# Swapping side chains on a nanobody against a bacterial protein

The target is the various environmental stresses-induced protein from Enterobacterales.

Target sequence: MNQWQILRYGDYREMRWKNGAGTTREIVRYPEDGNDFQWRLSMATVSQSGAFSTYSGYHRLLSVLSGGGMRLHIDDAPPVSLRQFESVAFSGDSQVDSQLIDGPLLDFNLIYRSEEYEAQLSWRAGAAEPQTLDCYADVLLIFSAGDRLDIDLSDSPSLSLGRYDCALLQNGASFSSFSLYAEGYWAIVELRSRNKVA

Starting nanobody, numbered sequentially along the chain: QVQLVETGGGLVQPGGSLRLSCTASGFTFSSYGMNWVRQAPGKGLEWLSSISNDGRLITYADSVKGRFTISRDNAKNTLYLQMNSLQPDDTAVYFCARGPSSPSKDELDYWGQGTQVTVSS

A model of the two together, with the target as the first chain:
Amino acid sequence: MNQWQILRYGDYREMRWKNGAGTTREIVRYPEDGNDFQWRLSMATVSQSGAFSTYSGYHRLLSVLSGGGMRLHIDDAPPVSLRQFESVAFSGDSQVDSQLIDGPLLDFNLIYRSEEYEAQLSWRAGAAEPQTLDCYADVLLIFSAGDRLDIDLSDSPSLSLGRYDCALLQNGASFSSFSLYAEGYWAIVELRSRNKVA
Amino acid sequence: QVQLVETGGGLVQPGGSLRLSCTASGFTFSSYGMNWVRQAPGKGLEWLSSISNDGRLITYADSVKGRFTISRDNAKNTLYLQMNSLQPDDTAVYFCARGPSSPSKDELDYWGQGTQVTVSS
């Protein structure tokens, strides 16, 4: 429980796309160093419609964080329209083409090794009262899209997130319980290792 | 600490040649794809060329194809760009940038400080 790490929007590593059509801000990756990651959470500015890069051996959970949204053409499946705080899951091996619906947008993207993890991503609206959350995951990420999100820990000082900040918990016991208050929308990302026992 | 340091820029006359070098440190160079990107005054970034980690896959932007040659020496942790038939519109800051092992990936995560190339009579 006392292993929470706060990630601040101003500290995220920026990566420029080679075609000039956008930038990615990496919130966090694991392992932190190296070419290959097991999972990565990021935000990206997307200024033009276009094809997505492939990530062989990965899965993707993609959301729109701000802006007018996008229409996605994933392989031969029917098109999917994504609006703010909506998500879609797809294979990193898929051929994906995007069309911006109303100009540039900011997306929110989890890319992870599907052989090593199961993953869930949910967006939630803030509520007037704090909520108790009971989570079972090996990795837990809480992301604030609003101006304030507080996490109360029974044995520690509370954690406070501003807009686009993220809290990371890597839990050896795989269970967490905490109280959460958010003024706006927020995301919970849960990763569970497929390699159940050491 | 990942570091990329470009050298070899300078002033050259139209039609001339320059060879840029990019020395890498702080990571296993032979595990990563490498790229050259330029930024002309008042303009956005223009990708020029990519080379895979093992040097077997090379791509060029149409604007430089046939004039520029990318190469790498993994034993010396160095990336090169040979630029021939330079024209005034090649004037720019040239950056070396690290990418994934395959040049098909769009994200460039570490960039050098850049080296100025000026083509002027």
């Amino acid at each position: 429980m006392n292993q929470w790490q706060i990630l601040r929007y101003g500290d995220y590593r920026e990566m420029r796309w080679k075609n000039g059509a956008g930038t990615t801000r990496e919130i966090v990756r694991y392992p932190e160093d190296g070419n290959d990651f097991q999972w990565r959470l990021s935000m990206a500015t997307v200024s033009q419609s276009g094809a997505f890069s492939t990530y062989s051996g990965y899965h993707r959970l993609l959301s729109v964080l701000s802006g007018g949204g996008m229409r996605l053409h994933i392989d031969d499946a029917p098109p999917v329209s994504l609006r703010q705080f909506e998500s879609v899951a797809f294979s990193g091996d898929s051929q994906v083409d995007s069309q911006l619906i109303d100009g540039p947008l900011l997306d929110f993207n989890l890319i992870y090794r599907s052989e090593e993890y199961e993953a869930q991503l949910s967006w939630r609206a803030g509520a007037a009262e704090p909520q108790t959350l009971d989570c079972y995951a090996d990795v837990l990420l809480i992301f604030s899209a609003g101006d304030r999100l507080d996490i109360d820990l029974s044995d520690s000082p509370s954690l406070s997130l501003g807009r686009y900040d993220c809290a990371l918990l890597q839990n050896g016991a795989s269970f967490s319980s905490f109280s959460l208050y958010a003024e706006g929308y927020w995301a919970i990302v849960e990763l569970r290792s497929r390699n159940k026992v050491a | 600490q990942v570091q990329l340091v470009e050298t070899g820029g300078g002033l050259v006359q139209p039609g001339g040649s320059l060879r840029l070098s990019c020395t890498a440190s702080g990571f296993t160079f032979s595990s990563y794809g490498m790229n050259w990107v330029r930024q002309a005054p008042g303009k956005g970034l223009e990708w020029l060329s990519s080379i895979s980690n093992d040097g077997r896959l090379i791509t060029y932007a149409d604007s430089v194809k046939g004039r520029f040659t990318i190469s790498r020496d993994n034993a010396k942790n160095t990336l090169y760009l040979q630029m021939n038939s330079l024209q005034p519109d090649d004037t720019a800051v040239y950056f070396c940038a690290r990418g994934p092992s395959s040049p098909s990936k769009d994200e460039l995560d570490y960039w050098g400080q850049g080296t100025q190339v000026t083509v002027s009579s």

Every structure and outcome here is a computed prediction, and none has been measured in a lab.

## 1. Y32R and E107R

Placing arginines in CDR1 (Y32R) and CDR3 (E107R) is predicted to be harmful relative to the starting design. Originally, Y32 hydrogen-bonds to the backbone of target N35, while E107 forms a salt bridge with target R40 and hydrogen bonds to T24 and Y55. An arginine facing R40 could turn attraction into repulsion, but the mutant cannot be placed reliably, and either replacement may contribute.

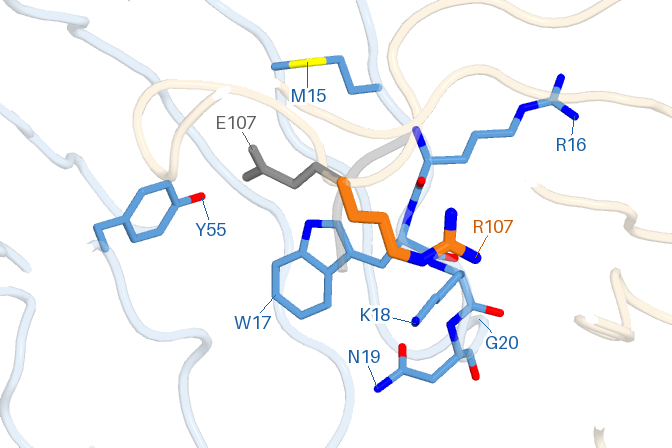
E107R, laid onto the earlier pose, has its old side chain in gray and its new one in orange, with target residues including M15, W17 and Y55 in blue. The close-ups each come from a single predicted structure, whose polar contacts are dashed; the text goes by what most predictions agree on, which may be fewer bonds.

## 2. N53D and K105P

N53D in CDR2 with K105P in CDR3 is predicted to be harmless, though without a gain the starting design stays. Nanobody N53 has no lasting contact to lose, and K105 hydrogen-bonds to the backbone of target T54. That bond may be dispensable, although the mutant's pose is uncertain.

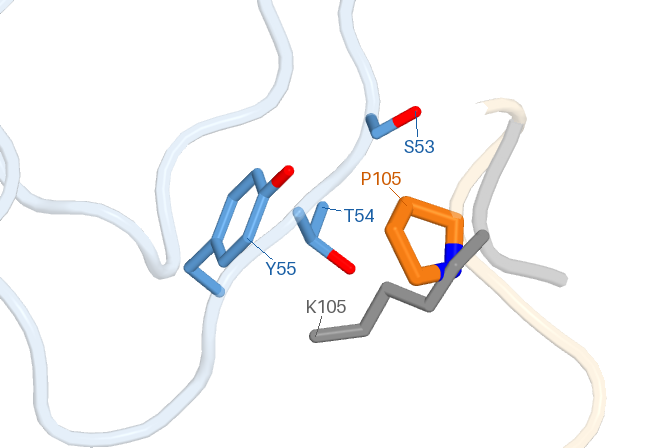
K105P is shown with target S53, T54 and Y55.

## 3. P103I and K105T

The CDR3 pair P103I and K105T is predicted to be helpful, making this the best design so far. Where P103 offers a backbone hydrogen bond to target K18, isoleucine nestles against target D36, F37 and Y58. Position 105 trades its bond to target T54 for one to Y55.

A branched hydrophobic side chain plausibly suits the rings of F37 and Y58, though the two replacements share the credit. Elsewhere, nanobody V2, F27 and R98 gain contacts with target G34.

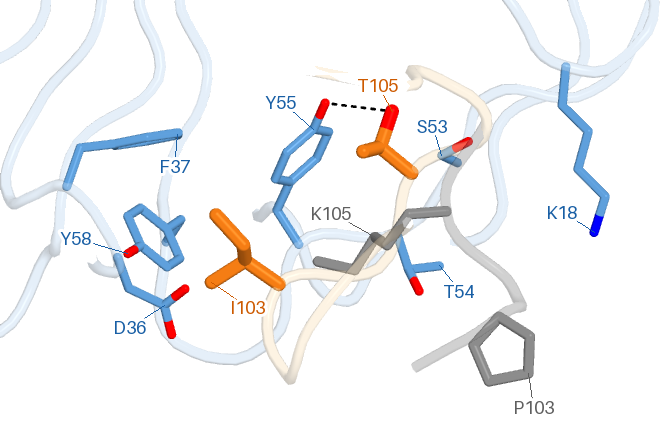
P103I and K105T appear among target residues including F37, Y55 and Y58.

## 4. S52I and S104N

Adding S52I in CDR2 and S104N in CDR3 is predicted to be harmless, and neither is kept. Position 52 makes no steady contact either way, while N104 leans on target Y55, which serine only grazes. The pose shifts, with gains and losses that may cancel out.

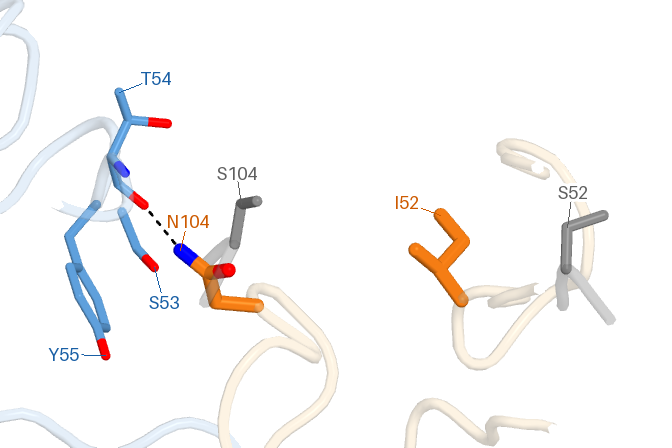
S52I and S104N are drawn with target S53, T54 and Y55.

## 5. L108W

L108W in CDR3 is predicted to be very harmful. L108 pairs its backbone with that of target R16 and rests against target K18. A bulky tryptophan may not fit without disturbing this pairing, though there is no dependable pose to confirm it.

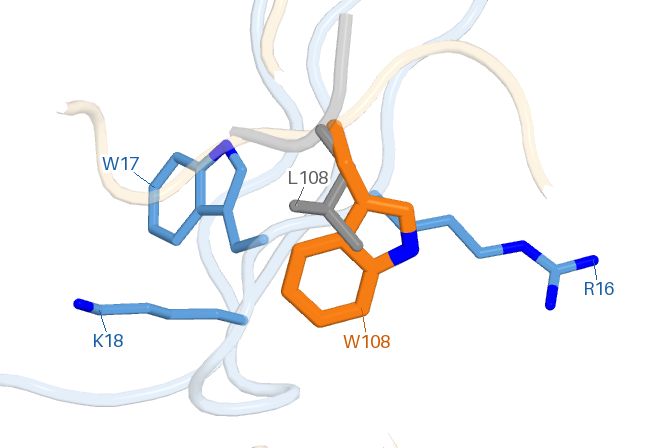
L108W is shown beside target R16, W17 and K18.

## 6. R98L and Y110W

Together, the CDR3 replacements R98L and Y110W are predicted to be strongly harmful. R98 sits near the similarly charged target R29 but also hydrogen-bonds to the backbone of target G34. Y110 lies against target R13 and hydrogen-bonds to it. Losing these polar contacts might outweigh any relief from repulsion, but the mutant's placement is unresolved.

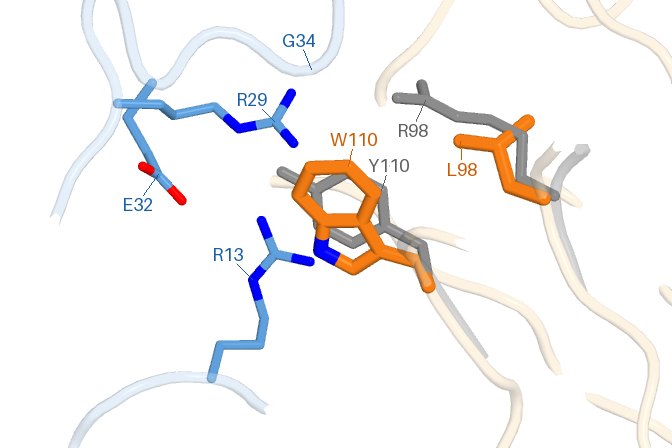
R98L and Y110W are overlaid on the earlier pose with target R13, R29, E32 and G34.

## 7. P100Y

P100Y in CDR3 is predicted to be very helpful and joins I103 and T105 in the best design so far. Proline makes no steady contact here. Tyrosine reaches target M15, E26, F37 and R40, and hydrogen-bonds to E26 and R29.

This mixed patch seems well matched to tyrosine, whose ring can cover nonpolar surface while its hydroxyl engages charged neighbors. Nanobody D106 also gains a salt bridge with target K18, while V2 and F27 leave target G34.

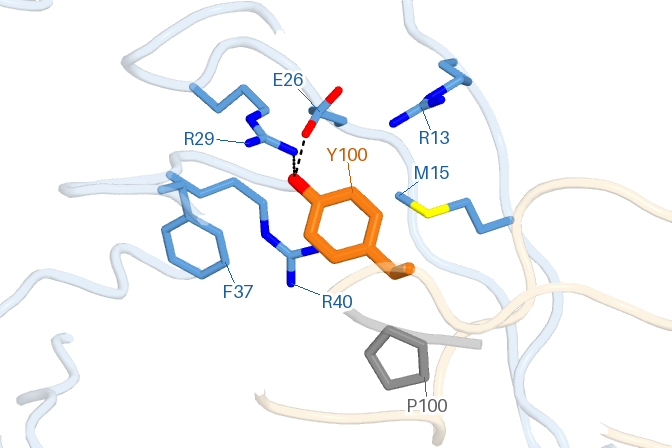
P100Y, with the old binder laid onto the new pose, is shown with target M15, E26, R29, F37 and R40.

## 8. S50W and Y100K

Combining S50W in CDR2 with Y100K is predicted to be severely harmful. The mutant gives up the serine that hydrogen-bonds to target K18, and it swaps the tyrosine ring for a positive charge near target R29 and R40. Either could hurt, and no trustworthy pose separates them.

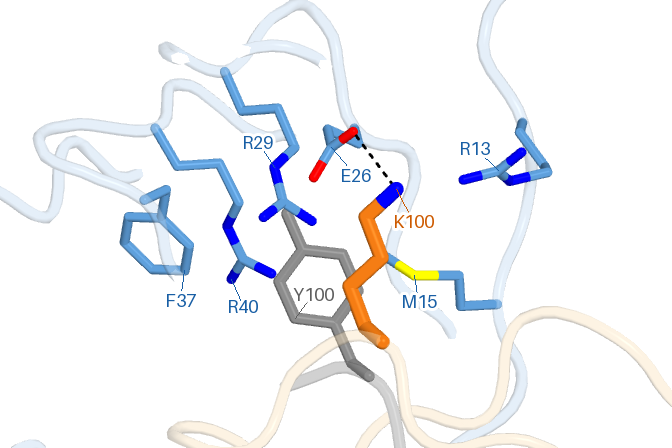
Y100K appears with target M15, E26, R29, F37 and R40.

## 9. E107Q

On its own, E107Q is predicted to be very harmful. Glutamine keeps the contacts with target M15 and T24 and adds W17, but the salt bridge to target R40 becomes a hydrogen bond. Nanobody D106 also loses its bridge to target K18. Because glutamine and glutamate are nearly the same shape, the negative charge is probably what matters.

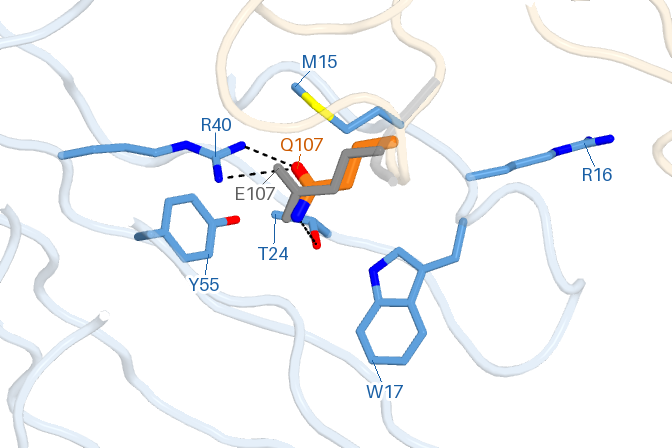
E107Q is drawn with target M15, W17, T24 and R40.

## 10. T105Q and E107K

The mutant carrying T105Q and E107K is predicted to be strongly harmful. Q105 gains a backbone hydrogen bond to target K18, and K107 still fits against target M15 and T24. However, a positive charge now faces target R40, and nanobody Y100 loses its bond to target R29. This agrees with a need for an acid at 107.

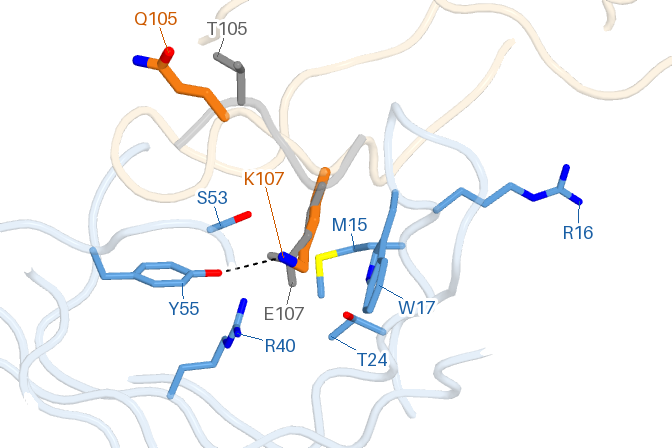
T105Q and E107K are shown with target residues including M15, T24, R40 and Y55.

## 11. S50I

S50I in CDR2 is predicted to be harmless, but is not carried forward. The serine's hydrogen bond to target K18 disappears, as does the contact between framework L45 and target R16. Neither appears essential.

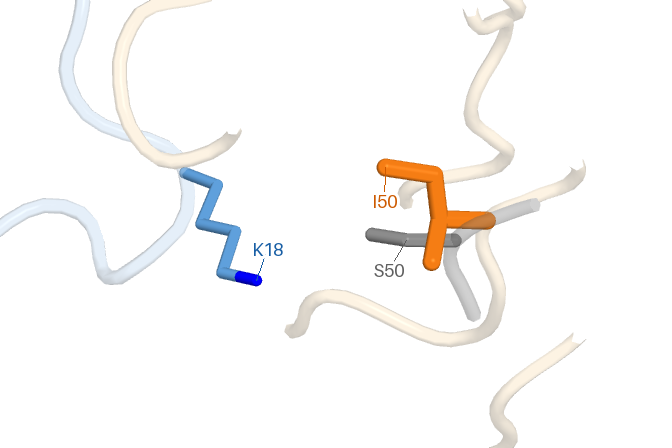
S50I is shown with target K18.

## 12. Y100F and S101A

Removing two CDR3 hydroxyls through Y100F and S101A is predicted to be very harmful. S101 only brushes target N35, whereas Y100 hydrogen-bonds to target E26 and R29, which a phenylalanine side chain cannot do. That makes Y100F the likelier cause, although it is not isolated and the new pose is uncertain.

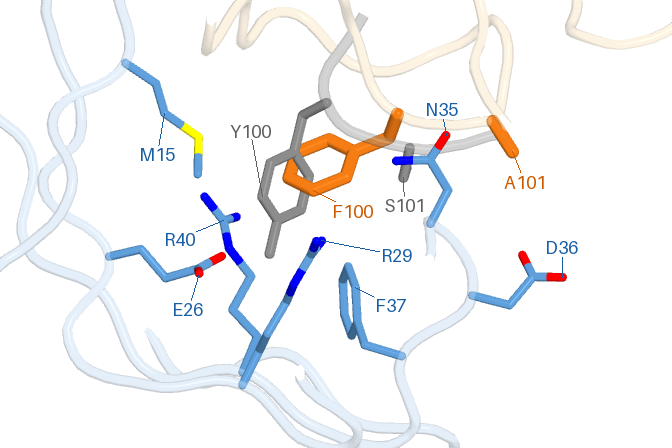
Y100F and S101A appear with target residues including E26, R29 and N35.

## 13. S31R and Y110A

S31R in CDR1 plus Y110A in CDR3 is predicted to be harmful. Position 31 keeps its backbone hydrogen bond to target N35, but alanine loses the tyrosine's bond to target R13. The contacts therefore point toward position 110, without clearing S31R.

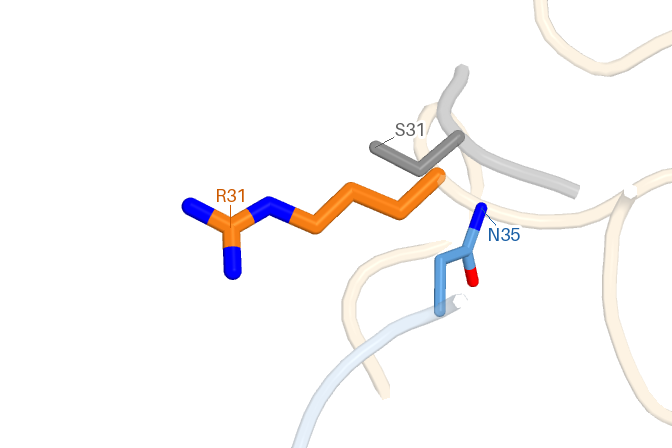
S31R is drawn beside target N35.

## 14. S50D and T105W

Pairing S50D with T105W is predicted to be harmful. D50 turns a hydrogen bond to target K18 into a salt bridge, and W105 adds a backbone bond to K18 while resting on target Y55. Nanobody D106 loses its own bridge to K18, so the acids may compete, but the contacts do not clearly explain the decline.

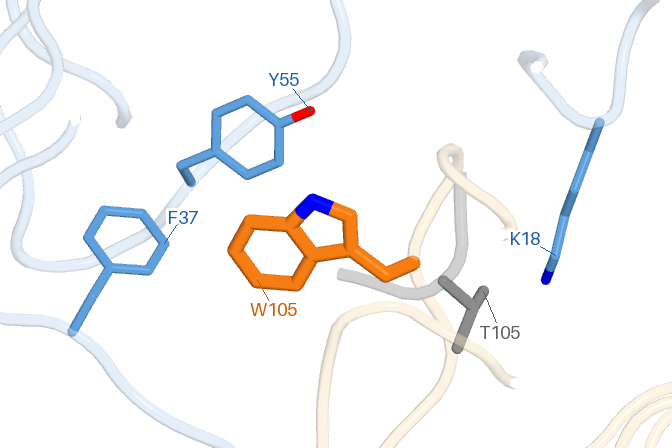
T105W is shown with target K18, F37 and Y55.

## 15. Y100F and D109R

Y100F, now with D109R in CDR3, is predicted to be severely harmful. D109 forms a salt bridge with target R13 and touches M15, so arginine could introduce repulsion on top of the missing hydroxyl at 100. With no reliable pose, the share of each remains open.

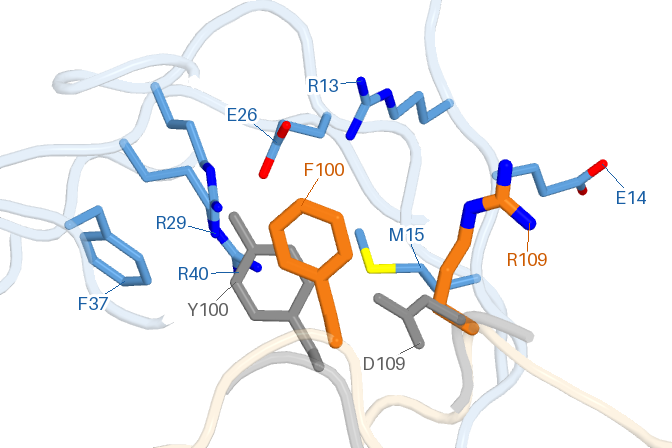
Y100F and D109R appear with target residues including R13, M15, E26 and R29.

## 16. T105K

Restoring the starting lysine with T105K is predicted to be harmless, and threonine stays. K105 makes a backbone hydrogen bond to target K18, which threonine hardly reaches, while nanobody D106 loses its salt bridge there. This tolerance hints that P103I matters more in mutant 3, though the surrounding design now differs.

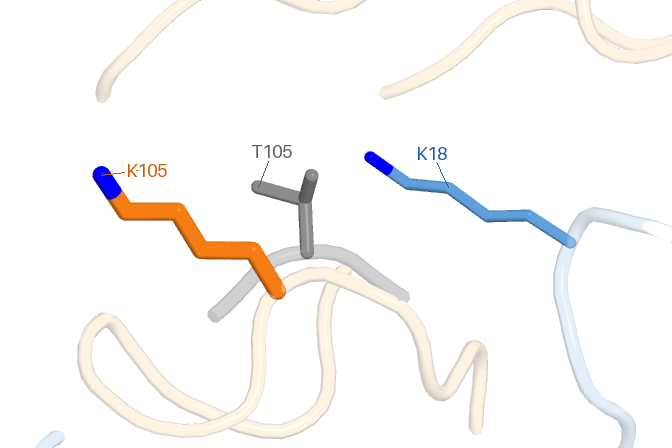
T105K is drawn with target K18.

## 17. G99A and S102I

G99A and S102I, both in CDR3, are predicted to be helpful together and are kept. I102 preserves the backbone pairing with target N35 and adds packing against it. Position 99 has no steady contact before or after, though alanine might stiffen the loop. Their separate contributions are unknown.

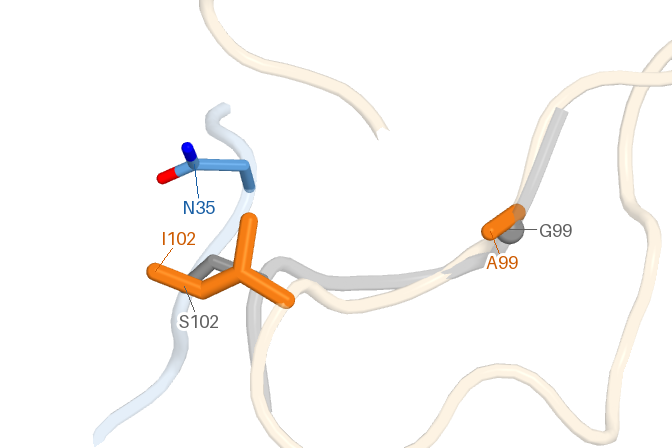
G99A and S102I are shown with target N35.

## What the target asks of a binder

Mutant 17 is the best design overall. Its replacements, G99A, P100Y, S102I, P103I and K105T, are together predicted to be very helpful relative to the start.

Final sequence: QVQLVETGGGLVQPGGSLRLSCTASGFTFSSYGMNWVRQAPGKGLEWLSSISNDGRLITYADSVKGRFTISRDNAKNTLYLQMNSLQPDDTAVYFCARAYSIISTDELDYWGQGTQVTVSS

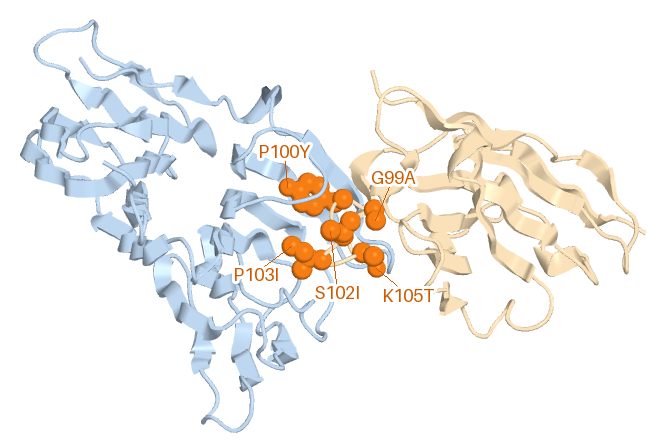
The whole complex shows the target in pale blue, the nanobody in pale orange and side chains that differ from the start as orange spheres.

The predictions favor an interface carried by CDR3. The clearest preferences are tyrosine at 100, packing against target M15 and F37 while bonding to E26 and R29, and glutamate at 107, opposite target R40. Leucine is preferred to tryptophan at 108, where the two backbones pair.

Paired replacements give more tentative support to isoleucines at 102 and 103, which end up against target N35 and target Y55 and Y58, respectively, and to alanine at 99. They also favor keeping nanobody D109 and Y110 facing target R13.

Nanobody positions 50 and 105 tolerate some variation, but extra contacts there bring no predicted gain. The changes to avoid are neutralizing or reversing the charge at 107, crowding 108 and, probably, losing the hydroxyl at 100 or pointing positive side chains at the target's arginines.